The target was a HicA family toxin of a type II toxin-antitoxin system, from an Anaerolineales bacterium.

Target sequence: MTQQEKLRRRLEQTPKTIRFEDIDRLLKAHGFQVRQPRSGSSHHFYKRGRIAVSVPRRRPYVLPIYVKLVLEAIDRAEKEANDD

Starting nanobody, numbered sequentially along the chain: QVQLVESGGGLVQAGGSLRLSCAASGFTVRIRVMAWYRQAPGKEREWVAAISASDGDTRYADSVKGRFTISRDNAKNTVYLQMNSLKPEDTAVYYCNVDALISEDYAEEYWGQGTQVTVSA

Computed backbone of the complex, before any changes:
Amino acid sequence: MTQQEKLRRRLEQTPKTIRFEDIDRLLKAHGFQVRQPRSGSSHHFYKRGRIAVSVPRRRPYVLPIYVKLVLEAIDRAEKEANDD
Amino acid sequence: QVQLVESGGGLVQAGGSLRLSCAASGFTVRIRVMAWYRQAPGKEREWVAAISASDGDTRYADSVKGRFTISRDNAKNTVYLQMNSLKPEDTAVYYCNVDALISEDYAEEYWGQGTQVTVSA
Repeated sequence: MTQQEKLRRRLEQTPKTIRFEDIDRLLKAHGFQVRQPRSGSSHHFYKRGRIAVSVPRRRPYVLPIYVKLVLEAIDRAEKEANDD
Repeated sequence: QVQLVESGGGLVQAGGSLRLSCAASGFTVRIRVMAWYRQAPGKEREWVAAISASDGDTRYADSVKGRFTISRDNAKNTVYLQMNSLKPEDTAVYYCNVDALISEDYAEEYWGQGTQVTVSA
């Protein structure tokens, strides 16, 4: 199992213990590009093609509902990926 | 702009119930997530429950699972927190939190002013 697959598995299996940095790493590994948040915003914006997901940075963990949104965004982006 | 108005807090005896409401208005924006947080005196603000605006999926903190229910009124952009079997440790200020897309590339969070819930022994 690759490091990327292991990280995704953690998001799926233990969504209550996922740090923002884990989400950042997984999204980047799936080709998302990040923009820095606007002044005063906790949200980091990630985009790949026309798929976008915005994730608020929280400590120590990101809320499980955002972990779900991230996984859904990754799946949509992989489906929308054109030919290799 | 989004404005959030919480209501429904108050004083109840242990074992009682309360229903909190949070009305989101002024939304020319797409709401993604609506959530409830709470903060007891001397403690950090903690997450309680969240609901996805897109598919209605709900998630709960372990401390409230089975006792609290989050729901949303599709027609009114209002989120509710039904709190049953209340305990003194549920005493806190409860905050509504809304995560919304302001533009294609930008999301923001909005917070209500909070509503006090006090559960007497």

All structures and binding outcomes here were computed predictions, and none was measured experimentally.

The first variant combined Val33Ile in CDR1 with Ser52Phe in CDR2, and predicted binding was reduced. Binder Val33 had rested against Ile65 and Tyr66 of a target helix, and binder Ser52 against the same Ile65. The larger side chains may have crowded this patch, but with no reliable pose that remained a guess. The starting design was kept.

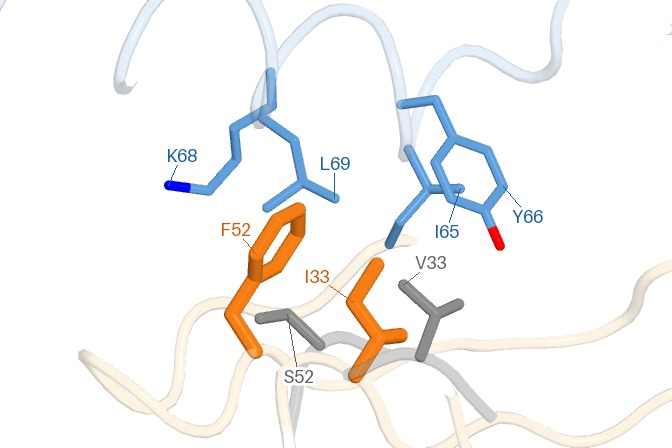
Val33Ile and Ser52Phe near target Ile65, Tyr66, Lys68 and Leu69, with old side chains gray, new ones orange and target residues blue. Only one of the repeated predictions is pictured each time, with dashes for its possible hydrogen bonds; some don't hold up in repeat predictions, and the text doesn't count them.

Ile51Leu, Asp57Gly and Ala107Thr together were predicted to weaken binding and were dropped. Binder Ile51 had only grazed target Ile65, Ala107 had lain against target His43, and Asp57 had formed a salt bridge with target Lys68. Glycine cannot make that charge pair, a plausible cost, although the variant could not be placed confidently.

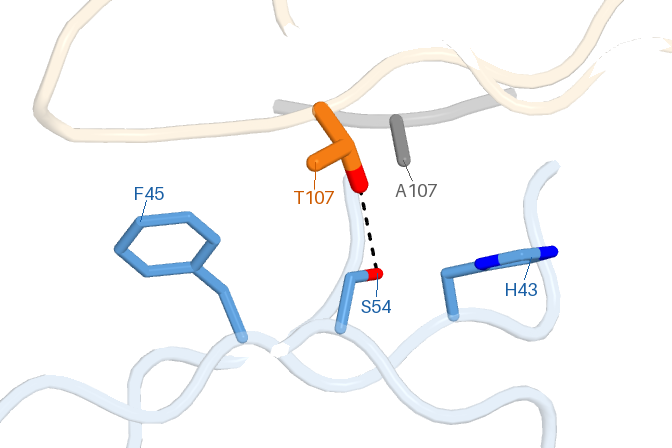
Ala107Thr with target His43, Phe45 and Ser54.

With Asn97Tyr and Ala107Thr, both in CDR3, predicted binding was essentially unchanged. The tyrosine hydrogen-bonded to target Tyr66, and the threonine traded alanine's contact with target His43 for a hydrogen bond to target Ser54. Framework Tyr37, however, lost its hydrogen bond to target Arg58. The gains and losses may have cancelled, and neither substitution was retained.

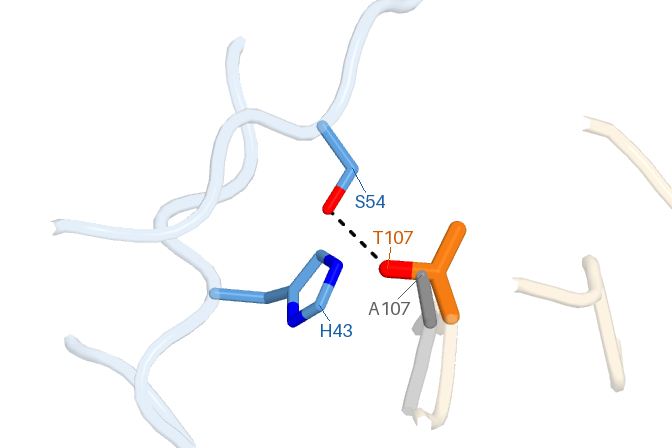
Ala107Thr with target His43 and Ser54.

Predicted affinity fell sharply with Val33Thr and Tyr106Arg, which were discarded. No dependable pose emerged. Threonine put a hydroxyl where valine had met target Ile65 and Tyr66, while arginine put a positive charge where tyrosine had lain against target Arg38. Either mismatch could have been responsible.

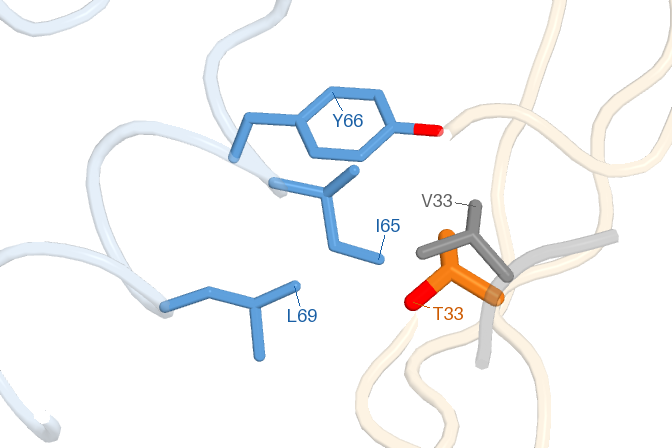
Val33Thr, laid onto the earlier design's pose, with target Ile65, Tyr66 and Leu69.

Asp99Tyr with Asp105Arg gave weaker predicted binding, so the starting design stayed. Binder Asp99 had hydrogen-bonded to target His43 and Tyr66, and Asp105 had touched target Phe45. The new pose was too uncertain to interpret, though a bulky ring might not have fitted at 99, and the added positive charge might have disfavored a target rich in arginine and lysine.

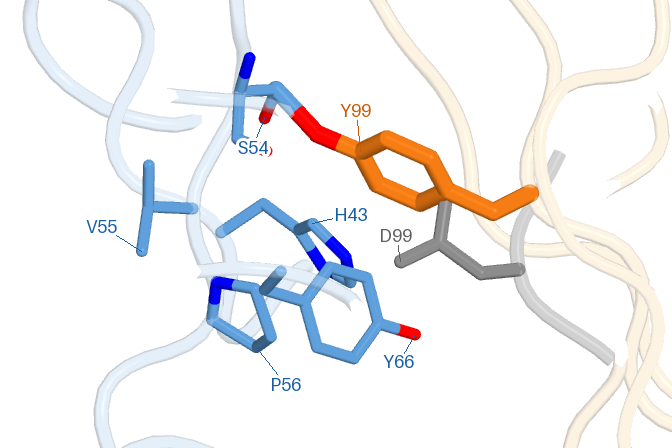
Asp99Tyr with target His43, Ser54, Val55, Pro56 and Tyr66.

Arg32Gln, Arg59Phe and Glu104Leu were predicted to strengthen binding greatly, and this variant became the best design so far. In CDR1, Gln32 kept arginine's hydrogen bond to the backbone of target Ser54 and also reached target Leu69. In CDR2, Arg59 had touched target Ile65 with its charge close to target Lys68; phenylalanine removed that likely repulsion and covered Pro64, Ile65 and Lys68 of the helix. In CDR3, Glu104 had hardly met the target, whereas leucine lay against target Lys47 and Arg50, whose long side chains offer nonpolar surface.

The pose shifted, giving up contacts between binder Tyr37 and target Arg58, binder Trp47 and target Pro64, and binder Ala107 and target His43. Less positive charge and more nonpolar packing probably outweighed these losses, but no single substitution could be credited.

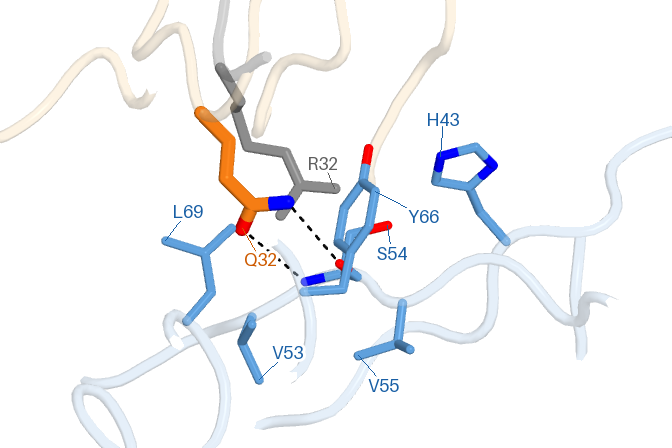
Arg32Gln with target His43, Val53, Ser54, Val55, Tyr66 and Leu69.

Predicted binding was reduced by Asp57His, Asp99Glu and Leu104His, and none was carried forward. The glutamate kept aspartate's hydrogen bonds and added one to target Ser54. However, binder His57 touched target Lys68 without a salt bridge, and His104 kept target Lys47 but lost Arg50. The extra hydrogen bond apparently did not compensate.

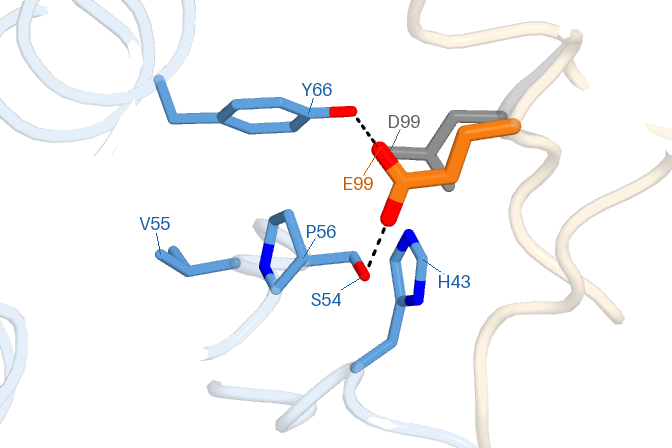
Asp99Glu with target His43, Ser54, Val55, Pro56 and Tyr66.

Ser52Met and Asp105Tyr left predicted affinity about level and were not adopted. Where the serine had only brushed the helix, methionine settled against target Ile65, Lys68 and Leu69, showing that a long, flexible side chain could be accommodated. Meanwhile binder Asp57 stopped packing against target Lys68, and position 105 lost its backbone hydrogen bond to target Arg35, perhaps offsetting the gain.

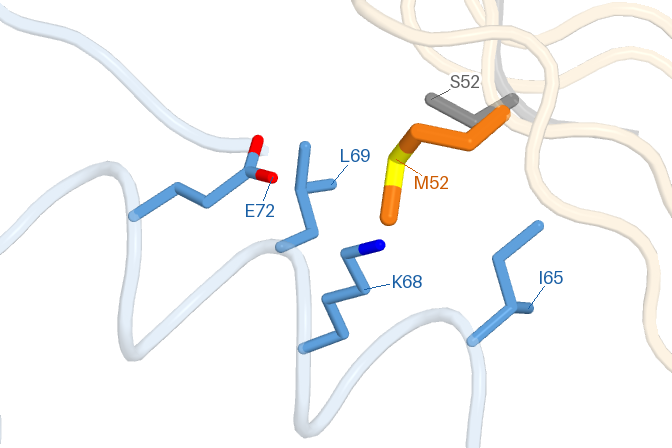
Ser52Met with target Ile65, Lys68, Leu69 and Glu72.

Val33Gln, Asp57Tyr and Tyr106Asn made predicted binding much weaker and were rejected. Binder Tyr106 had been only loosely in contact, so likelier causes were a polar amide facing target Ile65 and Tyr66, or the loss of the salt bridge to target Lys68. Without a trustworthy pose, these could not be distinguished.

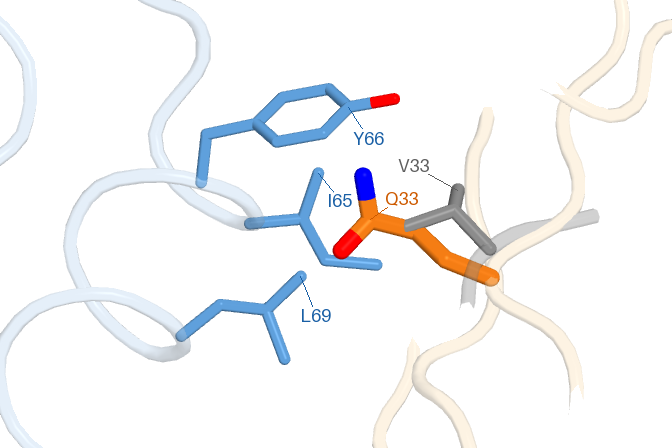
Val33Gln, laid onto the earlier design's pose, with target Ile65, Tyr66 and Leu69.

For Asp55Arg with Ala107Met, predicted affinity fell, and the best design so far was unchanged. Binder Asp55 had paired with target Lys68 while lying near target Glu72. Arginine reversed this, pairing with Glu72 and bringing like charge near Lys68, and binder Asp57 now sat near Glu72. Methionine made fuller contact than alanine, covering target His43, Phe45 and Ser54. Lys68 may have been the more valuable charge partner, although the methionine could also have hurt.

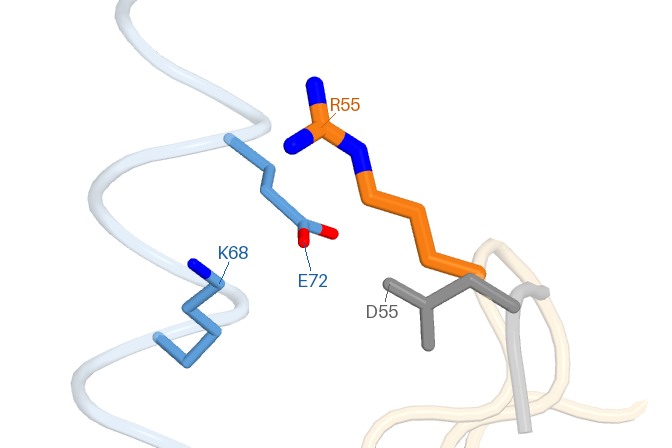
Asp55Arg with target Lys68 and Glu72.

A large drop in predicted binding followed Gln32Leu, Val33Ile and Glu108Trp, which were set aside. The binding mode became uncertain. Leucine had no side-chain group to bond with the backbone of target Ser54, and isoleucine added bulk against target Ile65 and Tyr66. Binder Glu108 had barely reached target Arg38, so the CDR1 changes were the stronger suspects.

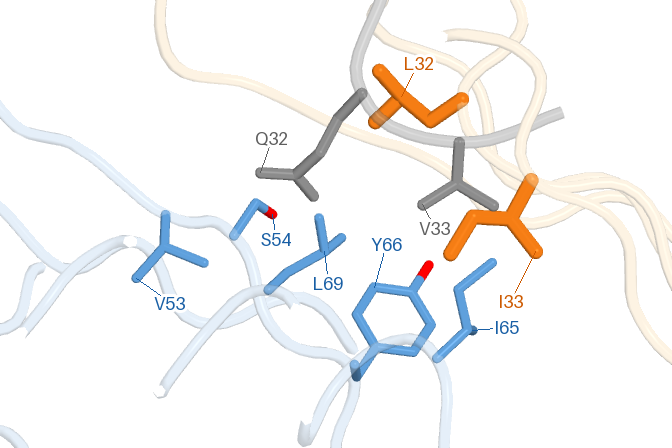
Val33Ile and Gln32Leu with target Val53, Ser54, Ile65, Tyr66 and Leu69.

With Ser52Ala and Asp99Val, predicted binding was improved, and both joined the best design so far. The alanine packed against target Ile65 and Lys68, where serine had made only glancing contact with the helix, and nearby binder Ser54 gained a hydrogen bond to target Glu72. Valine stayed against target His43 but gave up aspartate's hydrogen bonds to His43 and Tyr66, and binder Leu101 loosened from target Phe45. Burying a carboxylate costs favorable interactions with water, so those hydrogen bonds may have been worth little overall.

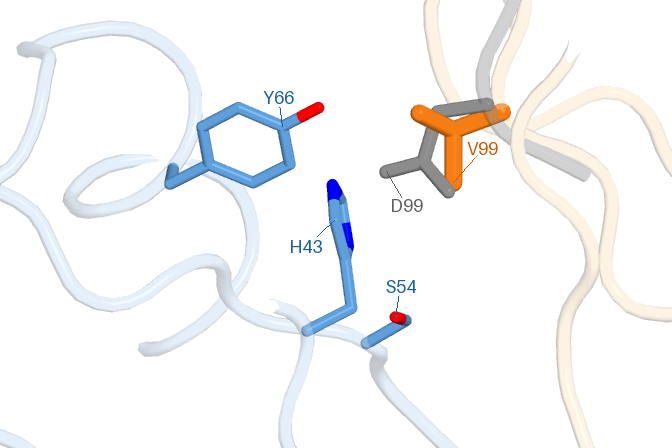
Asp99Val with target His43, Ser54 and Tyr66.

Gln32Asn, paired with the reversion Val99Asp, was predicted to weaken binding severely and was not kept. Aspartate regained its hydrogen bonds to target His43 and Tyr66. Asparagine, one carbon shorter than glutamine, no longer bonded to the backbone of target Ser54 and scarcely reached target Leu69. Binder Ser54, Leu104 and Glu109 also lost hydrogen bonds. Since Asp99 had been tolerated in earlier designs, the shortened side chain at 32 probably contributed.

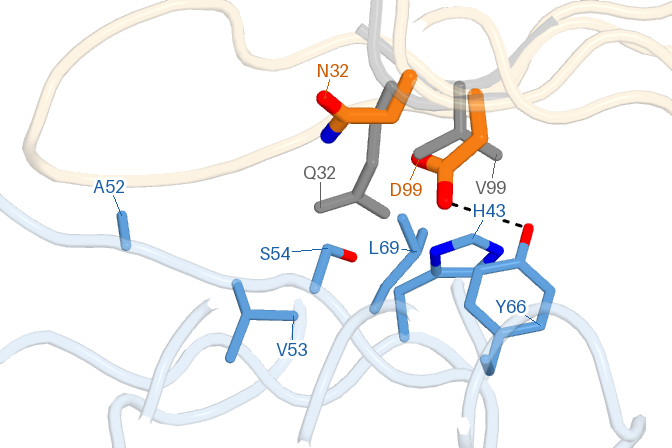
Val99Asp and Gln32Asn with target His43, Ala52, Val53, Ser54, Tyr66 and Leu69.

Predicted binding was weaker with Ala52Gly and Glu108Lys, so both were dropped. Without its methyl group, binder position 52 lost target Lys68 and barely met Ile65. Binder Glu108 had by now formed a salt bridge with target Arg38, whereas lysine found no stable partner. The link from binder Ser54 to target Glu72 and the salt bridge from binder Asp105 to target Arg35 also disappeared.

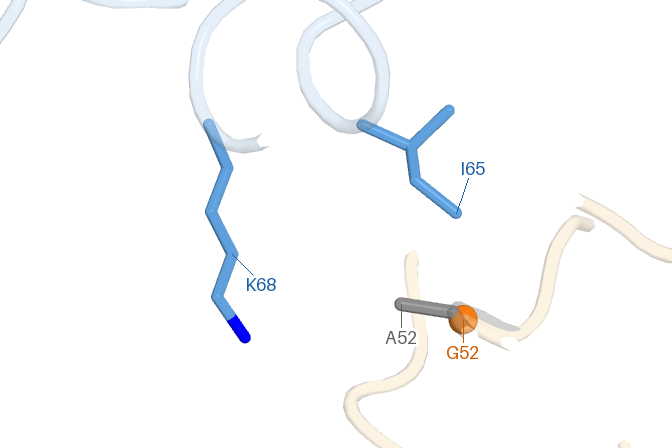
Ala52Gly with target Ile65 and Lys68.

Ser54Gln, Leu101Gln and Ala107Leu lowered predicted affinity and were not retained. Binder Gln54 lost serine's hydrogen bond to target Glu72, and Gln101, like the leucine before it, only skimmed the target strands. Position 107 moved its contact from target Phe45 to target Ser54, whose backbone lost the hydrogen bond from binder Gln32.

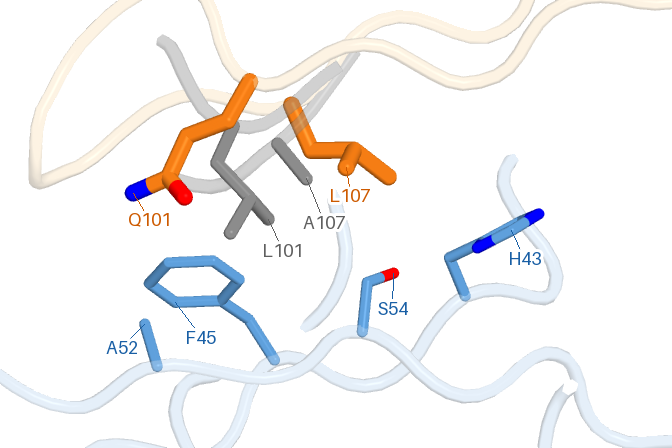
Ala107Leu and Leu101Gln with target His43, Phe45, Ala52 and Ser54.

Leu101Gln and Ala107Leu, with binder Ser54 left intact, were also predicted to weaken binding and were discarded. Gln101 remained marginal, while Leu107 spread over target Phe45, Ala52, Val53 and Ser54. Binder Gln32 switched its hydrogen bond from the backbone of target Ser54 to that of target Ala52 and lost target Leu69. The bulkier leucine may have displaced it in both variants, though Leu101Gln was never separated from Ala107Leu.

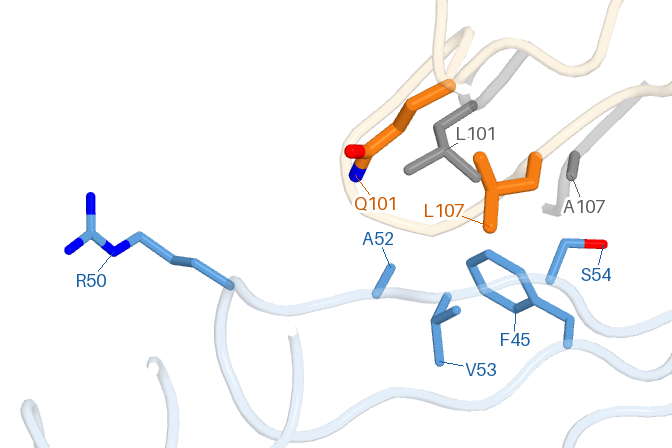
Ala107Leu and Leu101Gln with target Phe45, Arg50, Ala52, Val53 and Ser54.

Val29Gly in CDR1 and Ser103Gly in CDR3 raised predicted affinity, giving a new best design so far. Neither glycine touched the target steadily, and the residues they replaced had made little or no contact. Binder Arg30 no longer sat near the like-charged target Arg76, but binder Leu104 lost a backbone hydrogen bond and Asp105 a salt bridge. The contacts did not clearly explain the gain; glycine may have let the loops adopt more comfortable shapes.

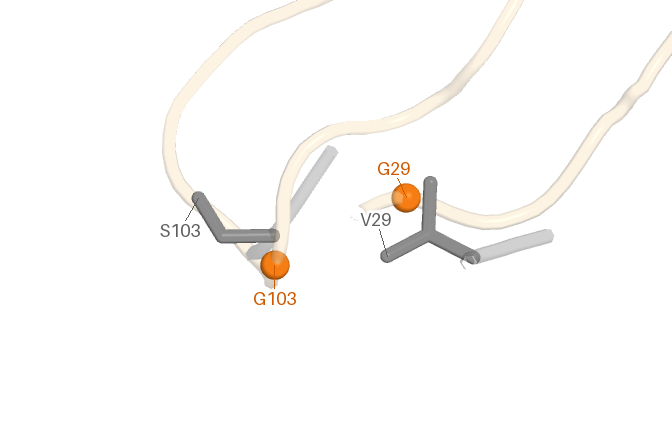
Ser103Gly and Val29Gly, with no target residue close enough to be drawn.

With Asp57Gln and Phe59Ile, predicted binding was reduced, and neither was kept. The neutral glutamine still touched target Lys68 but could not form a salt bridge. Isoleucine retained target Pro64 and Ile65 but fell short of Lys68. Both substitutions thus loosened the hold on the same lysine, which plausibly explained the decline.

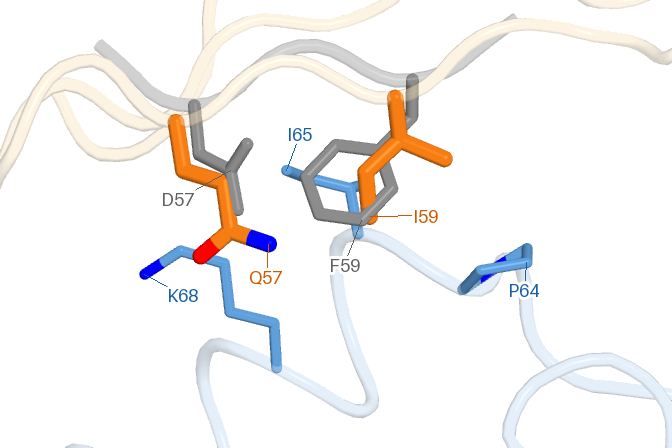
Phe59Ile and Asp57Gln with target Pro64, Ile65 and Lys68.

Predicted affinity fell steeply with Asp55Tyr, Phe59His and Tyr106Trp, which were rejected. Binder Tyr55 lost the salt bridge to target Lys68 and made no lasting contact, and His59 touched target Pro64 and Ile65 but not Lys68. Tryptophan simply preserved the contact with target Arg38. Binder Val33, Ala52 and Ser54 each lost a helix contact too, suggesting a broader loosening there.

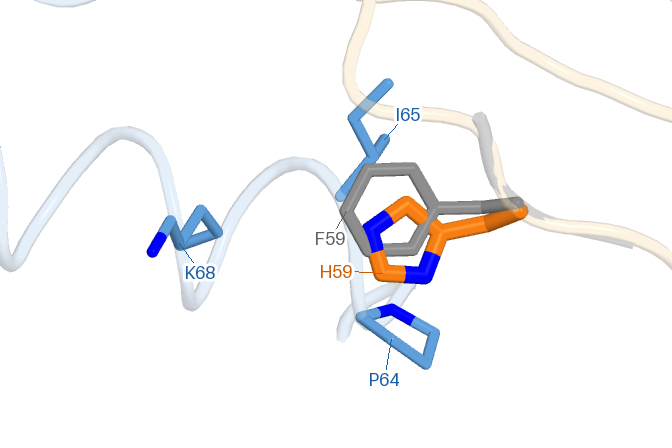
Phe59His with target Pro64, Ile65 and Lys68.

The best design overall carried Val29Gly, Arg32Gln, Ser52Ala, Arg59Phe, Asp99Val, Ser103Gly and Glu104Leu. It had a confidently modelled interface and much stronger predicted binding than the start.

Final sequence: QVQLVESGGGLVQAGGSLRLSCAASGFTGRIQVMAWYRQAPGKEREWVAAIAASDGDTFYADSVKGRFTISRDNAKNTVYLQMNSLKPEDTAVYYCNVVALIGLDYAEEYWGQGTQVTVSA

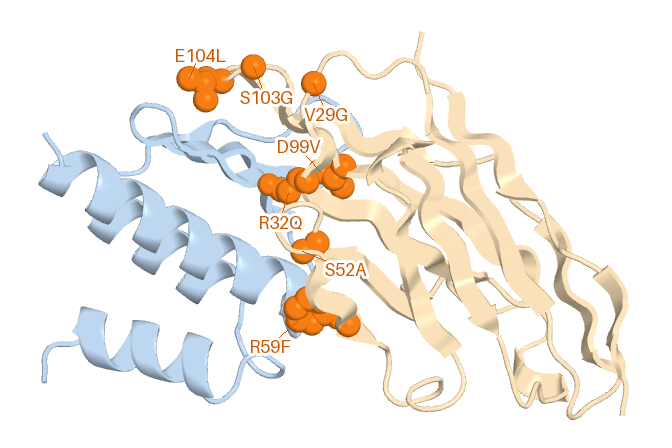
The final complex, with the target pale blue, the binder pale orange and side chains that differ from the start as orange spheres.

Because substitutions were made in groups, the preferences at single positions remained inferences. On the target helix, the predictions favored nonpolar cover for Pro64 and Ile65, supplied by binder Val33, Ala50, Ala52 and the aromatic Phe59. They also favored acidic residues at binder positions 55 and 57 for target Lys68, and a small hydrogen-bonding serine at 54 for target Glu72.

Along the target strands and adjoining loops, the predictions favored glutamine at binder position 32, long enough to reach both the backbone of target Ser54 and Leu69 of the helix. They favored valine at 99 against target His43, leucine at 101 by target Phe45, leucine at 104 against target Lys47 and Arg50, and glutamate at 108 for target Arg38. Glycines at 29 and 103 suited the loops without contacting the target.

Predicted binding was weaker in every variant that replaced binder Val33 or removed an acid facing target Lys68. The predictions also argued against positive charge near target Lys68 or Arg38, against shortening Gln32 or removing its amide, and against leucine or methionine at 107, even where these added contacts.